# A three-helix minibinder against an aldehyde ferredoxin oxidoreductase

The surface covered by the binder consisted of a helix, with exposed hydrophobic side chains among polar ones, and neighboring loops that offered backbone groups for hydrogen bonding. It belonged to an aldehyde ferredoxin oxidoreductase from Tepidicaulis, and the sequence may represent just one domain of that protein. All structures and binding effects here were computed, so they are presumably sensible estimates, but none was measured.

Target sequence: MKKFTFYEVKIEEIEPGIVVTDYGSQLVTPVLLADLLDRLAREWGDTKIAMLTIAPSATEMGKFTSVVEEKNASGFIIASAVLASNQLQRELIRVVHGQKQTAHPRRIFEDKEEAIAWLREELHGR

Starting binder, 63 residues: MHERLYEELVRVLSVYYRRARGETADPFLSDIRAMTERELAIHIANWKEILAEQLGIDEFTPN

Predicted starting complex, target first:
């Protein structure tokens, strides 16, 4: 199963079809997200994956949902979970998700194992 | 500088939580204290923008 770093984002398929993207302390911008999603499409674009994003402590405001919709037009990402490191980051992500809905389900979690369990349900339950 | 940024973010978030959630920002103060100056500055800008665009509160935006 694939494991690599893109810029400073750690990317790992932890089990078949579940991909973790871990931003660490890197600032997330709409440009970085667009480049990351293009990279994920190169690796998994011919399959279906469920994605867990481990959010950094800081994110630049922007139109992230529009970037997701554009880069996931094929629908290869079928579900997306975001793990927020603190409650303020959780509220920011909630605001961003509320700006515009995606075609695939997106959920915010505080517990990593709970997020992965949900992703398994989405990936295998269809 | 950190203390000044901390106080500014707390002030902006207190307005957001009262207006948007009917709550205080008190439960989140420890998360804010743990932030670096760079993280504080980014959040201040983010939440000022949210206040202006989503709630119509522009008293924090520069003239």
């Amino acid at each position: 199963m694939k494991k690599f770093t893109f810029y400073e984002v750690k990317i790992e398929e932890i089990e078949p079809g579940i991909v973790v993207t871990d931003y660490g302390s890197q600032l997330v911008t709409p440009v970085l997200l667009a480049d990351l999603l293009d990279r994920l499409a190169r690796e998994w674009g011919d399959t279906k994956i469920a994605m867990l994003t481990i959010a950094p402590s800081a994110t630049e405001m922007g139109k992230f949902t529009s970037v997701v919709e554009e880069k996931n037009a094929s629908g290869f990402i079928i579900a997306s979970a975001v793990l927020a490191s603190n409650q303020l980051q959780r509220e920011l992500i909630r605001v961003v998700h509320g700006q515009k809905q995606t075609a695939h389900p997106r959920r915010i979690f505080e517990d990593k194992e709970e997020a992965i369990a949900w992703l398994r349900e989405e990936l295998h339950g269809r | 500088m950190h203390e000044r940024l901390y106080e500014e973010l707390v002030r902006v978030l207190s307005v957001y939580y009262r207006r948007a959630r009917g709550e205080t920002a008190d439960p989140f103060l420890s998360d804010i204290r743990a932030m670096t100056e760079r993280e504080l500055a980014i959040h201040i800008a983010n939440w000022k923008e949210i206040l202006a665009e989503q709630l119509g509160i522009d008293e924090f935006t520069p003239n």

In the starting model, the target helix presented Leu88, Glu91, Leu92 and Val95 to the binder's Trp47. The binder's first helix lay by target Leu88 and Glu91, its second by Asn86 and Gln87, and its third ran along the target's stretch from Ser57 to Met61. Each variant was made from the current lead, the best design up to that point, and compared with it.

## The target helix and its margins

The first variant changed leucine 13 to glutamine and arginine 21 to alanine, and predicted binding was reduced. Both sat in the binder's first helix, where Leu13 had rested against target Leu88, and Arg21 had formed a salt bridge with target Glu91 while lying near the like-charged Arg94. The variant could not be placed reliably on the target. Losing either the hydrophobic contact or the charge pair could have been responsible.

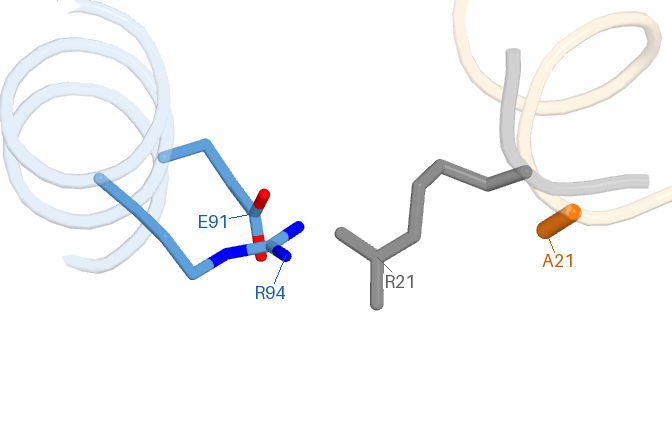
Arginine 21 to alanine beside target Glu91 and Arg94, with the old side chain gray, the new one orange and target residues blue. Here and below, any dashes link polar atoms that lie close in one sampled model; the discussion ignores those that don't recur across predictions.

Swapping tyrosine 6 to phenylalanine left predicted binding essentially unchanged. Neither ring at this first-helix position made consistent contact with the target, so the hydroxyl apparently had little to offer. Binder Arg21 no longer sat close to target Arg94, but the starting design remained the lead.

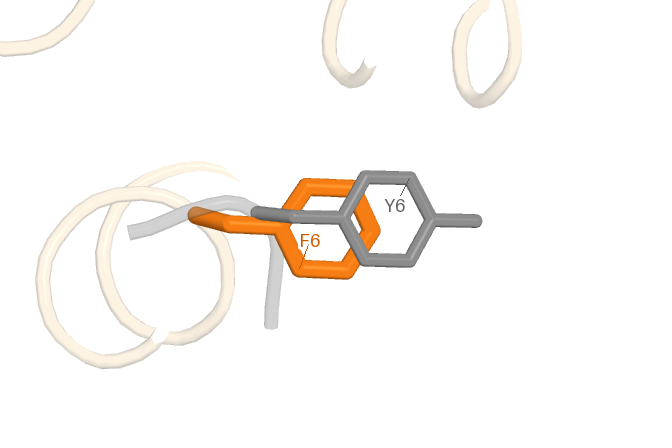
Tyrosine 6 to phenylalanine, with no target residue near enough to be drawn.

The calculation was similarly indifferent to glutamine 54 to leucine, near the end of the third helix. The glutamine had only grazed target Val95 and Gln99, whereas the leucine settled against Gln99. A hydrophobic contact with a polar residue at the rim was probably worth little, and the swap was not kept.

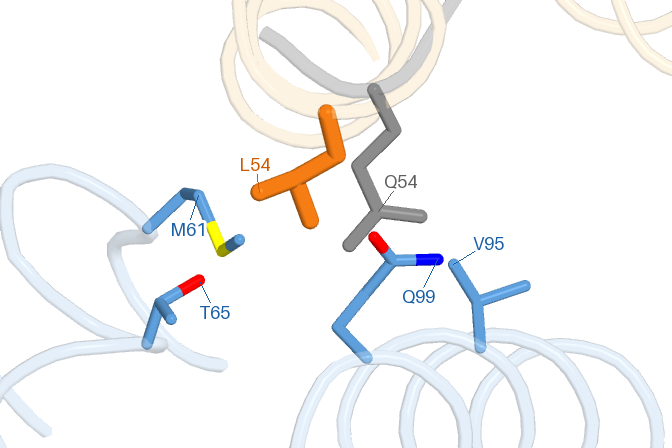
Glutamine 54 to leucine near target Met61, Thr65, Val95 and Gln99, with the old binder superimposed on the new pose.

With phenylalanine 28 changed to histidine in the second helix, predicted binding again stayed about level. The phenylalanine had leaned on target Gln87, and the smaller, more polar ring reached both Gln87 and Leu88. Binder Tyr16 also met target Val95, and binder Gln54 hydrogen-bonded to target Gln99. These additions did not earn the variant the lead.

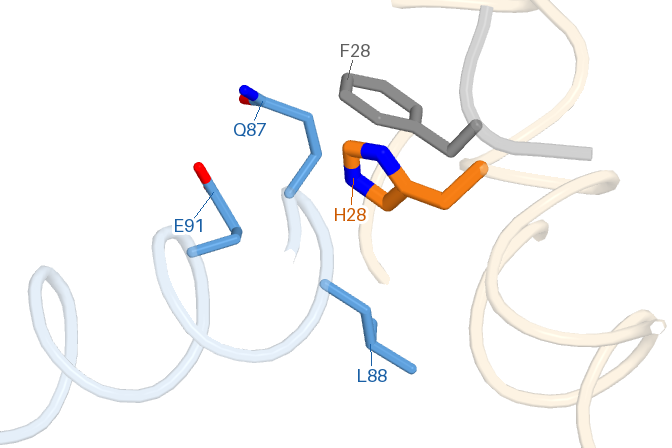
Phenylalanine 28 to histidine beside target Gln87, Leu88 and Glu91.

## Polar contacts with the helix and loops

Arginine 21 to methionine, together with glutamate 39 to leucine, was strongly disfavored by the calculation. The swaps removed the salt bridge to target Glu91 and a hydrogen bond from the third helix to target Ser57, and no dependable binding mode emerged. Both variants lacking Arg21 had now fared poorly, which suggested that its charge mattered, although each carried a second swap.

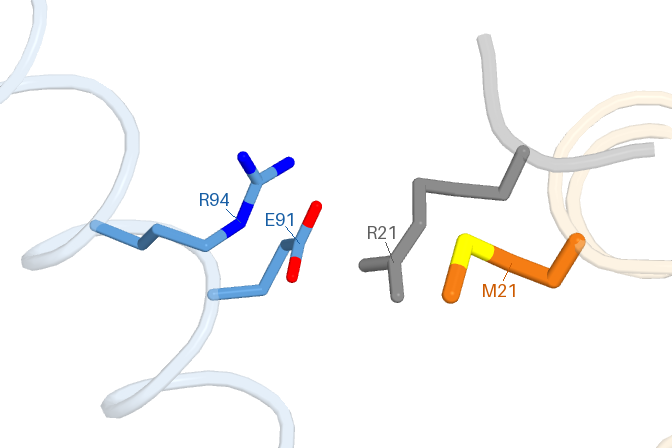
Arginine 21 to methionine near target Glu91 and Arg94, with the variant superimposed on the earlier design's pose.

Changing aspartate 31 to glutamate and glutamate 39 to aspartate made no appreciable difference to predicted binding. Asp31, in the second helix, had touched target Asn86 and hydrogen-bonded to the backbone of Gln87. The longer glutamate kept these contacts, lay against Gln87 and also bonded to the backbone of Leu88. Binder Asp39 retained the bond to target Ser57 and touched Ala58. Preserving the carboxylates seemed to preserve their roles, and the lead stood.

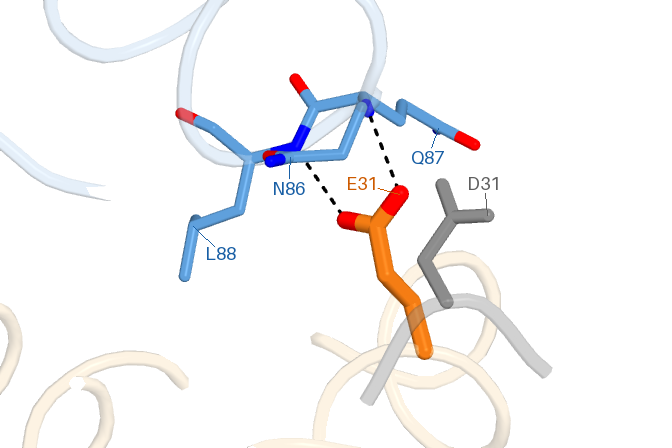
Aspartate 31 to glutamate beside target Asn86, Gln87 and Leu88.

Predicted binding fell when histidine 43 was swapped to leucine. From the third helix, the histidine had both contacted target Leu88 and hydrogen-bonded to the backbone of Ser57. The leucine variant had no trustworthy placement. Leucine can supply hydrophobic surface, but it lacks the flat, polar ring that probably suited this boundary between helix and loop.

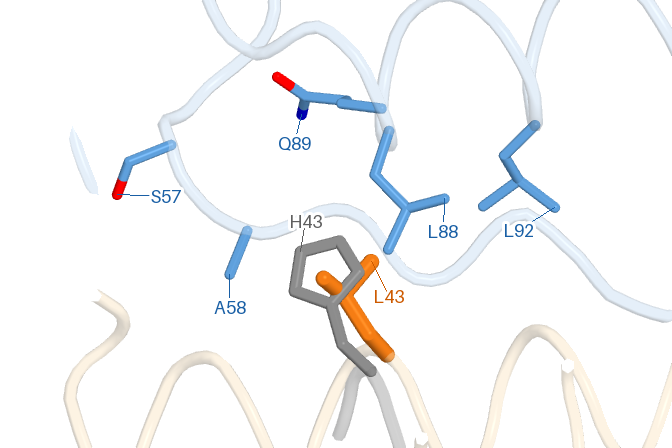
Histidine 43 to leucine among target Ser57, Ala58, Leu88, Gln89 and Leu92.

## Aromatic rings around target Leu88 and Glu91

The calculation favored tyrosine 17 to phenylalanine, and this variant became the current lead. The first-helix ring lay against target Glu91 both before and after, so the contacts did not explain the gain. Possibly the hydroxyl had been costly to shield from water without a good bonding partner.

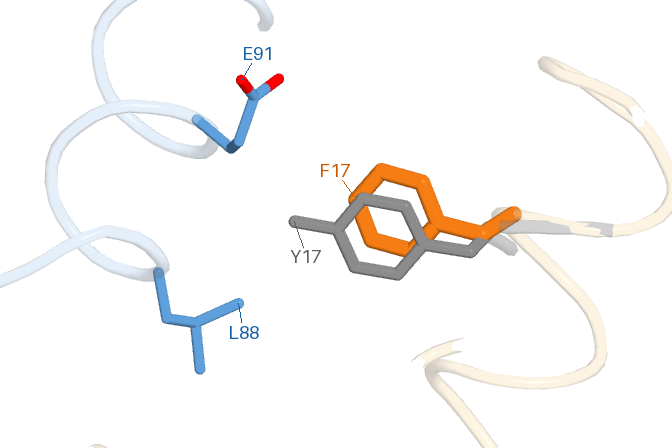
Tyrosine 17 to phenylalanine near target Leu88 and Glu91.

On that background, phenylalanine 28 to tyrosine left predicted binding about the same. In the new lead, Phe28 spanned target Gln87, Leu88 and Glu91, and tyrosine covered the same residues. Binder His43 lost its bond to the backbone of target Ser57 without an evident penalty. The swap was not adopted.

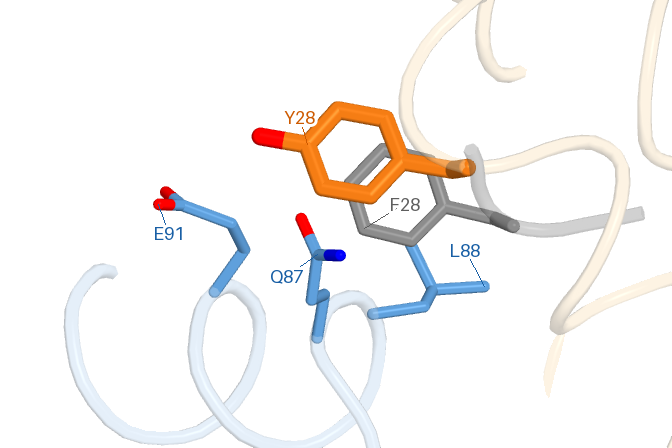
Phenylalanine 28 to tyrosine beside target Gln87, Leu88 and Glu91.

Pairing phenylalanine 28 to tyrosine with arginine 38 to glutamine was neither favored nor disfavored. The ring kept its contacts, while at position 38 in the third helix both side chains merely brushed target Leu27. The arginine's charge appeared dispensable in this setting, and the lead did not change.

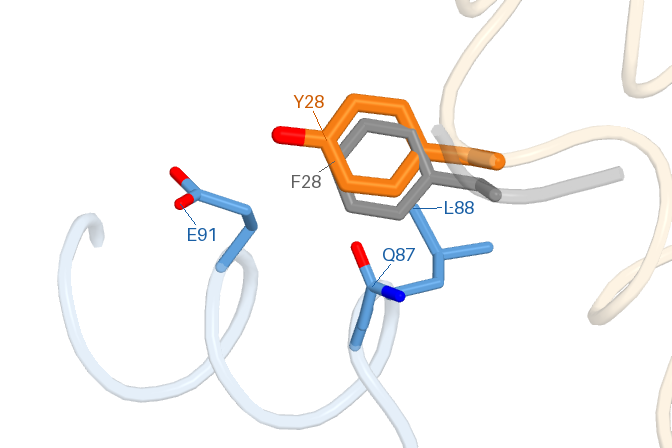
Phenylalanine 28 to tyrosine, from the variant also carrying Gln38, beside target Gln87, Leu88 and Glu91.

Histidine 43 to phenylalanine, combined with glutamine 54 to isoleucine, reduced predicted binding. Phe43 contacted target Ala58, Leu88 and Gln89 but could not hydrogen-bond to Ser57. Ile54 met target Phe64 and Gln99, where the glutamine had only skimmed Val95. Elsewhere, binder Tyr16 gained contacts with target Glu91 and Val95, while binder Asp31 left Asn86 and traded its bond to the Gln87 backbone for one to the side chain. The swaps could not be separated, but this was another poor result with a nonpolar residue at 43.

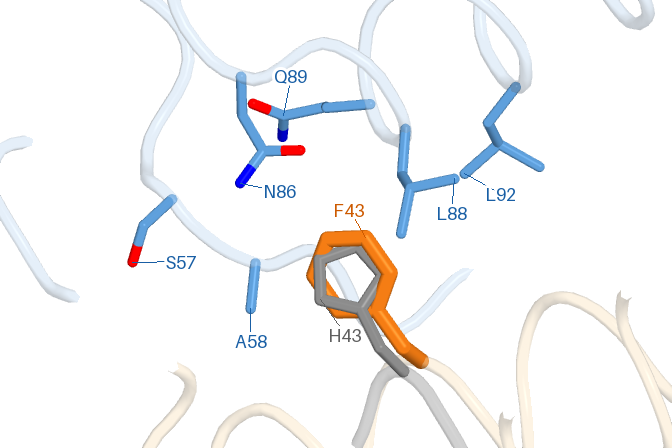
Histidine 43 to phenylalanine among target Ser57, Ala58, Asn86, Leu88, Gln89 and Leu92.

## The third helix along the target loops

Phenylalanine 28 to tyrosine with glutamate 39 to lysine greatly improved predicted binding, and both swaps passed into the current lead. Tyr28 covered the same target residues as the phenylalanine. Glu39 had been hydrogen-bonded to target Ser57, whereas Lys39 only skirted Pro56, Ser57 and Ser85.

The contacts along the third helix shifted as well. Binder Arg38 gained a bond to the backbone of target Ser25, and binder Asn46 moved its bond from the backbone of target Thr59 to that of Ala58. Binder Ile42 left Ala58, and His43 lost its Ser57 bond. Since Tyr28 alone had been neutral, the lysine was the likely cause, by itself or in concert with the tyrosine. It formed no salt bridge, so it may have worked by letting the helix sit differently.

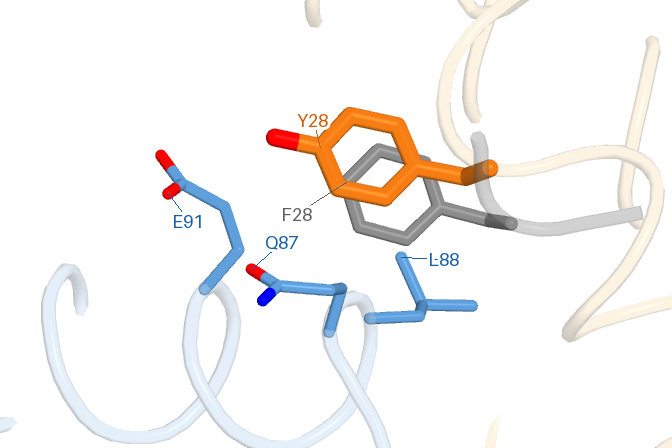
Phenylalanine 28 to tyrosine, from the variant also carrying Lys39, beside target Gln87, Leu88 and Glu91.

Predicted binding dropped sharply with lysine 39 to serine and asparagine 46 to valine. Ser39, like the lysine, hardly reached the target. Asn46 had bonded to the backbone of target Ala58 and touched Leu92, while Val46 simply rested against Glu60. The bond from binder Arg38 to target Ser25 also disappeared, and new first-helix contacts with target Leu88 and Glu91 did not compensate. Valine cannot replace an amide's hydrogen bonds and suits helices poorly, though losing the lysine may have contributed too.

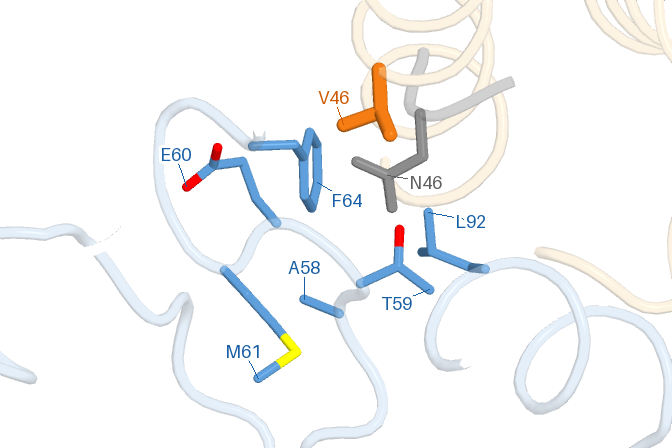
Asparagine 46 to valine near target Ala58, Thr59, Glu60, Met61, Phe64 and Leu92.

The variant with methionine 35 to glutamine and glutamate 53 to lysine was heavily disfavored. Met35, in the loop before the third helix, had lain against target Leu88, while Glu53 had made only glancing contact with target Gly62 and Gln99. The calculation found no convincing arrangement for the complex. Putting a polar group beside Leu88 seemed the likelier problem, but the charge reversal was not tested alone.

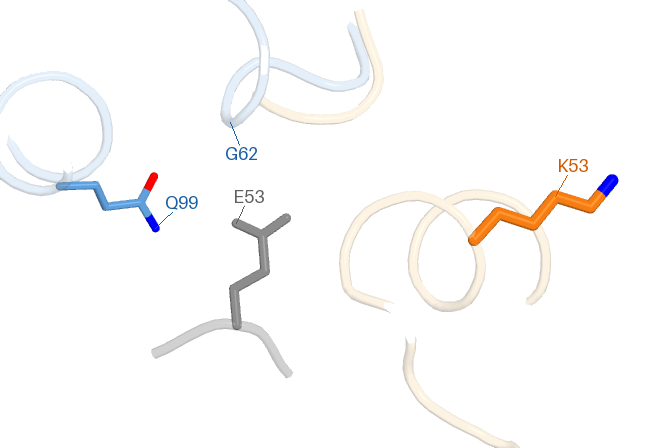
Glutamate 53 to lysine near target Gly62 and Gln99, with the variant superimposed on the earlier design's pose.

## The second helix and its neighbors

Leucine 29 to glutamate lowered predicted binding by a wide margin. Neither side chain had a persistent target contact, so the effect was presumably indirect. Binder Phe17 lost its contact with target Glu91 as Tyr16 engaged that residue, and binder Asn46 gained a bond to the backbone of target Glu60. The new charge may have disturbed how the binder's own helices fitted together.

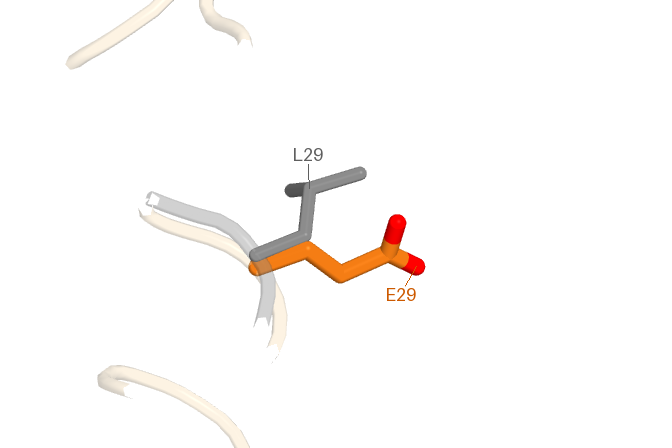
Leucine 29 to glutamate, with no target residue close enough to appear.

Swapping leucine 9 to lysine and tyrosine 28 to lysine cut predicted binding severely. Leu9, in the first helix, had just reached target Leu88, and Lys9 made no stable contact. Lys28 gave up the ring's coverage of target Gln87, Leu88 and Glu91, leaving a hydrogen bond from its own backbone to Gln87. Binder Asp31, Arg38 and Asn46 each lost bonding to the target backbone, although Phe17 and Lys39 found new contacts. Either lysine could have been at fault, by removing the ring or by unsettling the binder's core.

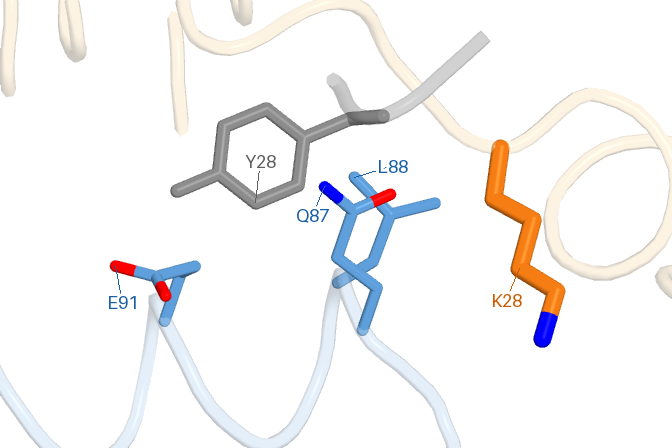
Tyrosine 28 to lysine beside target Gln87, Leu88 and Glu91.

Aspartate 31 to alanine, on its own, was strongly disfavored. The aspartate had touched target Asn86 and hydrogen-bonded to the backbone of Gln87 and Leu88, and without it the binder's position became uncertain. Backbone amides at the start of a helix are natural partners for a carboxylate. That would explain why glutamate had been tolerated here and alanine was not.

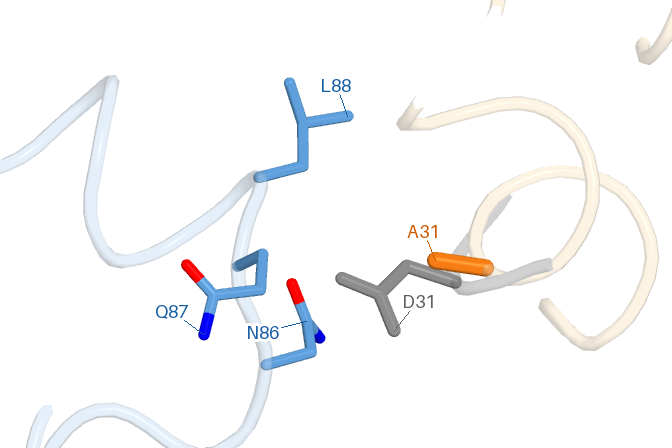
Aspartate 31 to alanine beside target Asn86, Gln87 and Leu88.

## The rim near target Leu27 and Glu60

Isoleucine 42 to alanine with glutamate 49 to aspartate improved predicted binding, and the pair was carried forward. Both shortened side chains on the third helix. Ile42 had pressed against target Leu27, while Ala42 lightly touched Ser57 and Ala58. Glu49 had brushed target Glu60, Met61 and Gly62, and Asp49 brushed only Glu60. Meanwhile, binder His43 reached target Leu92, and binder Asn46 gained contact with target Met61 and a bond to its backbone. Less bulk may have let the helix settle closer, though neither swap could be credited individually.

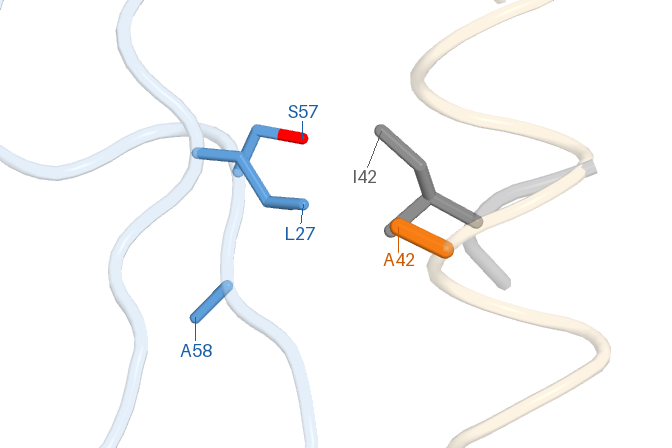
Isoleucine 42 to alanine near target Leu27, Ser57 and Ala58.

## The assembled interface

That last variant was the best overall, strongly favored by the calculation over the start, and its interface was modelled with confidence. It carried Phe17, Tyr28, Lys39, Ala42 and Asp49.

Final binder: MHERLYEELVRVLSVYFRRARGETADPYLSDIRAMTERKLAAHIANWKDILAEQLGIDEFTPN

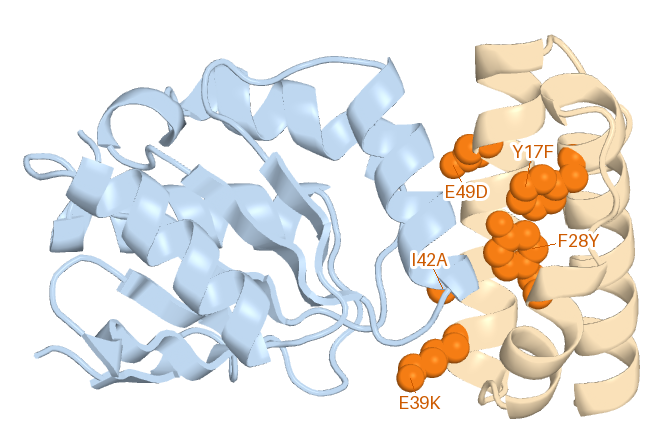
The whole final complex, with the target pale blue, the binder pale orange and side chains that differ from the start as orange spheres.

The predictions favored a hydrophobic enclosure for target Leu88, supplied by binder Leu13, Tyr28, Ile32, Met35 and Trp47. Trp47 also covered target Glu91, Leu92 and Val95, with Ile50 beside it on Val95, although neither binder residue was varied. Near target Glu91, they favored phenylalanine over tyrosine at binder position 17, a ring at 28 and, less certainly, a salt bridge from Arg21.

The preferred polar groups were a carboxylate at binder position 31 for the target's Gln87 and Leu88 backbone, and probably asparagine at 46 for the backbone of Ala58, Glu60 and Met61. Histidine was preferred at binder position 43, against target Leu88, Gln89 and Leu92. Along the loops, the calculation favored lysine at 39, in the company of Tyr28, and shorter side chains at 42 and 49 as a pair.

The changes to avoid, by these predictions, were removing the carboxylate at 31, making 43 nonpolar and putting an acid at 29. Polar replacements for the binder's hydrophobic residues around target Leu88 also looked risky, though those at 9, 13 and 35 were only tested alongside other swaps.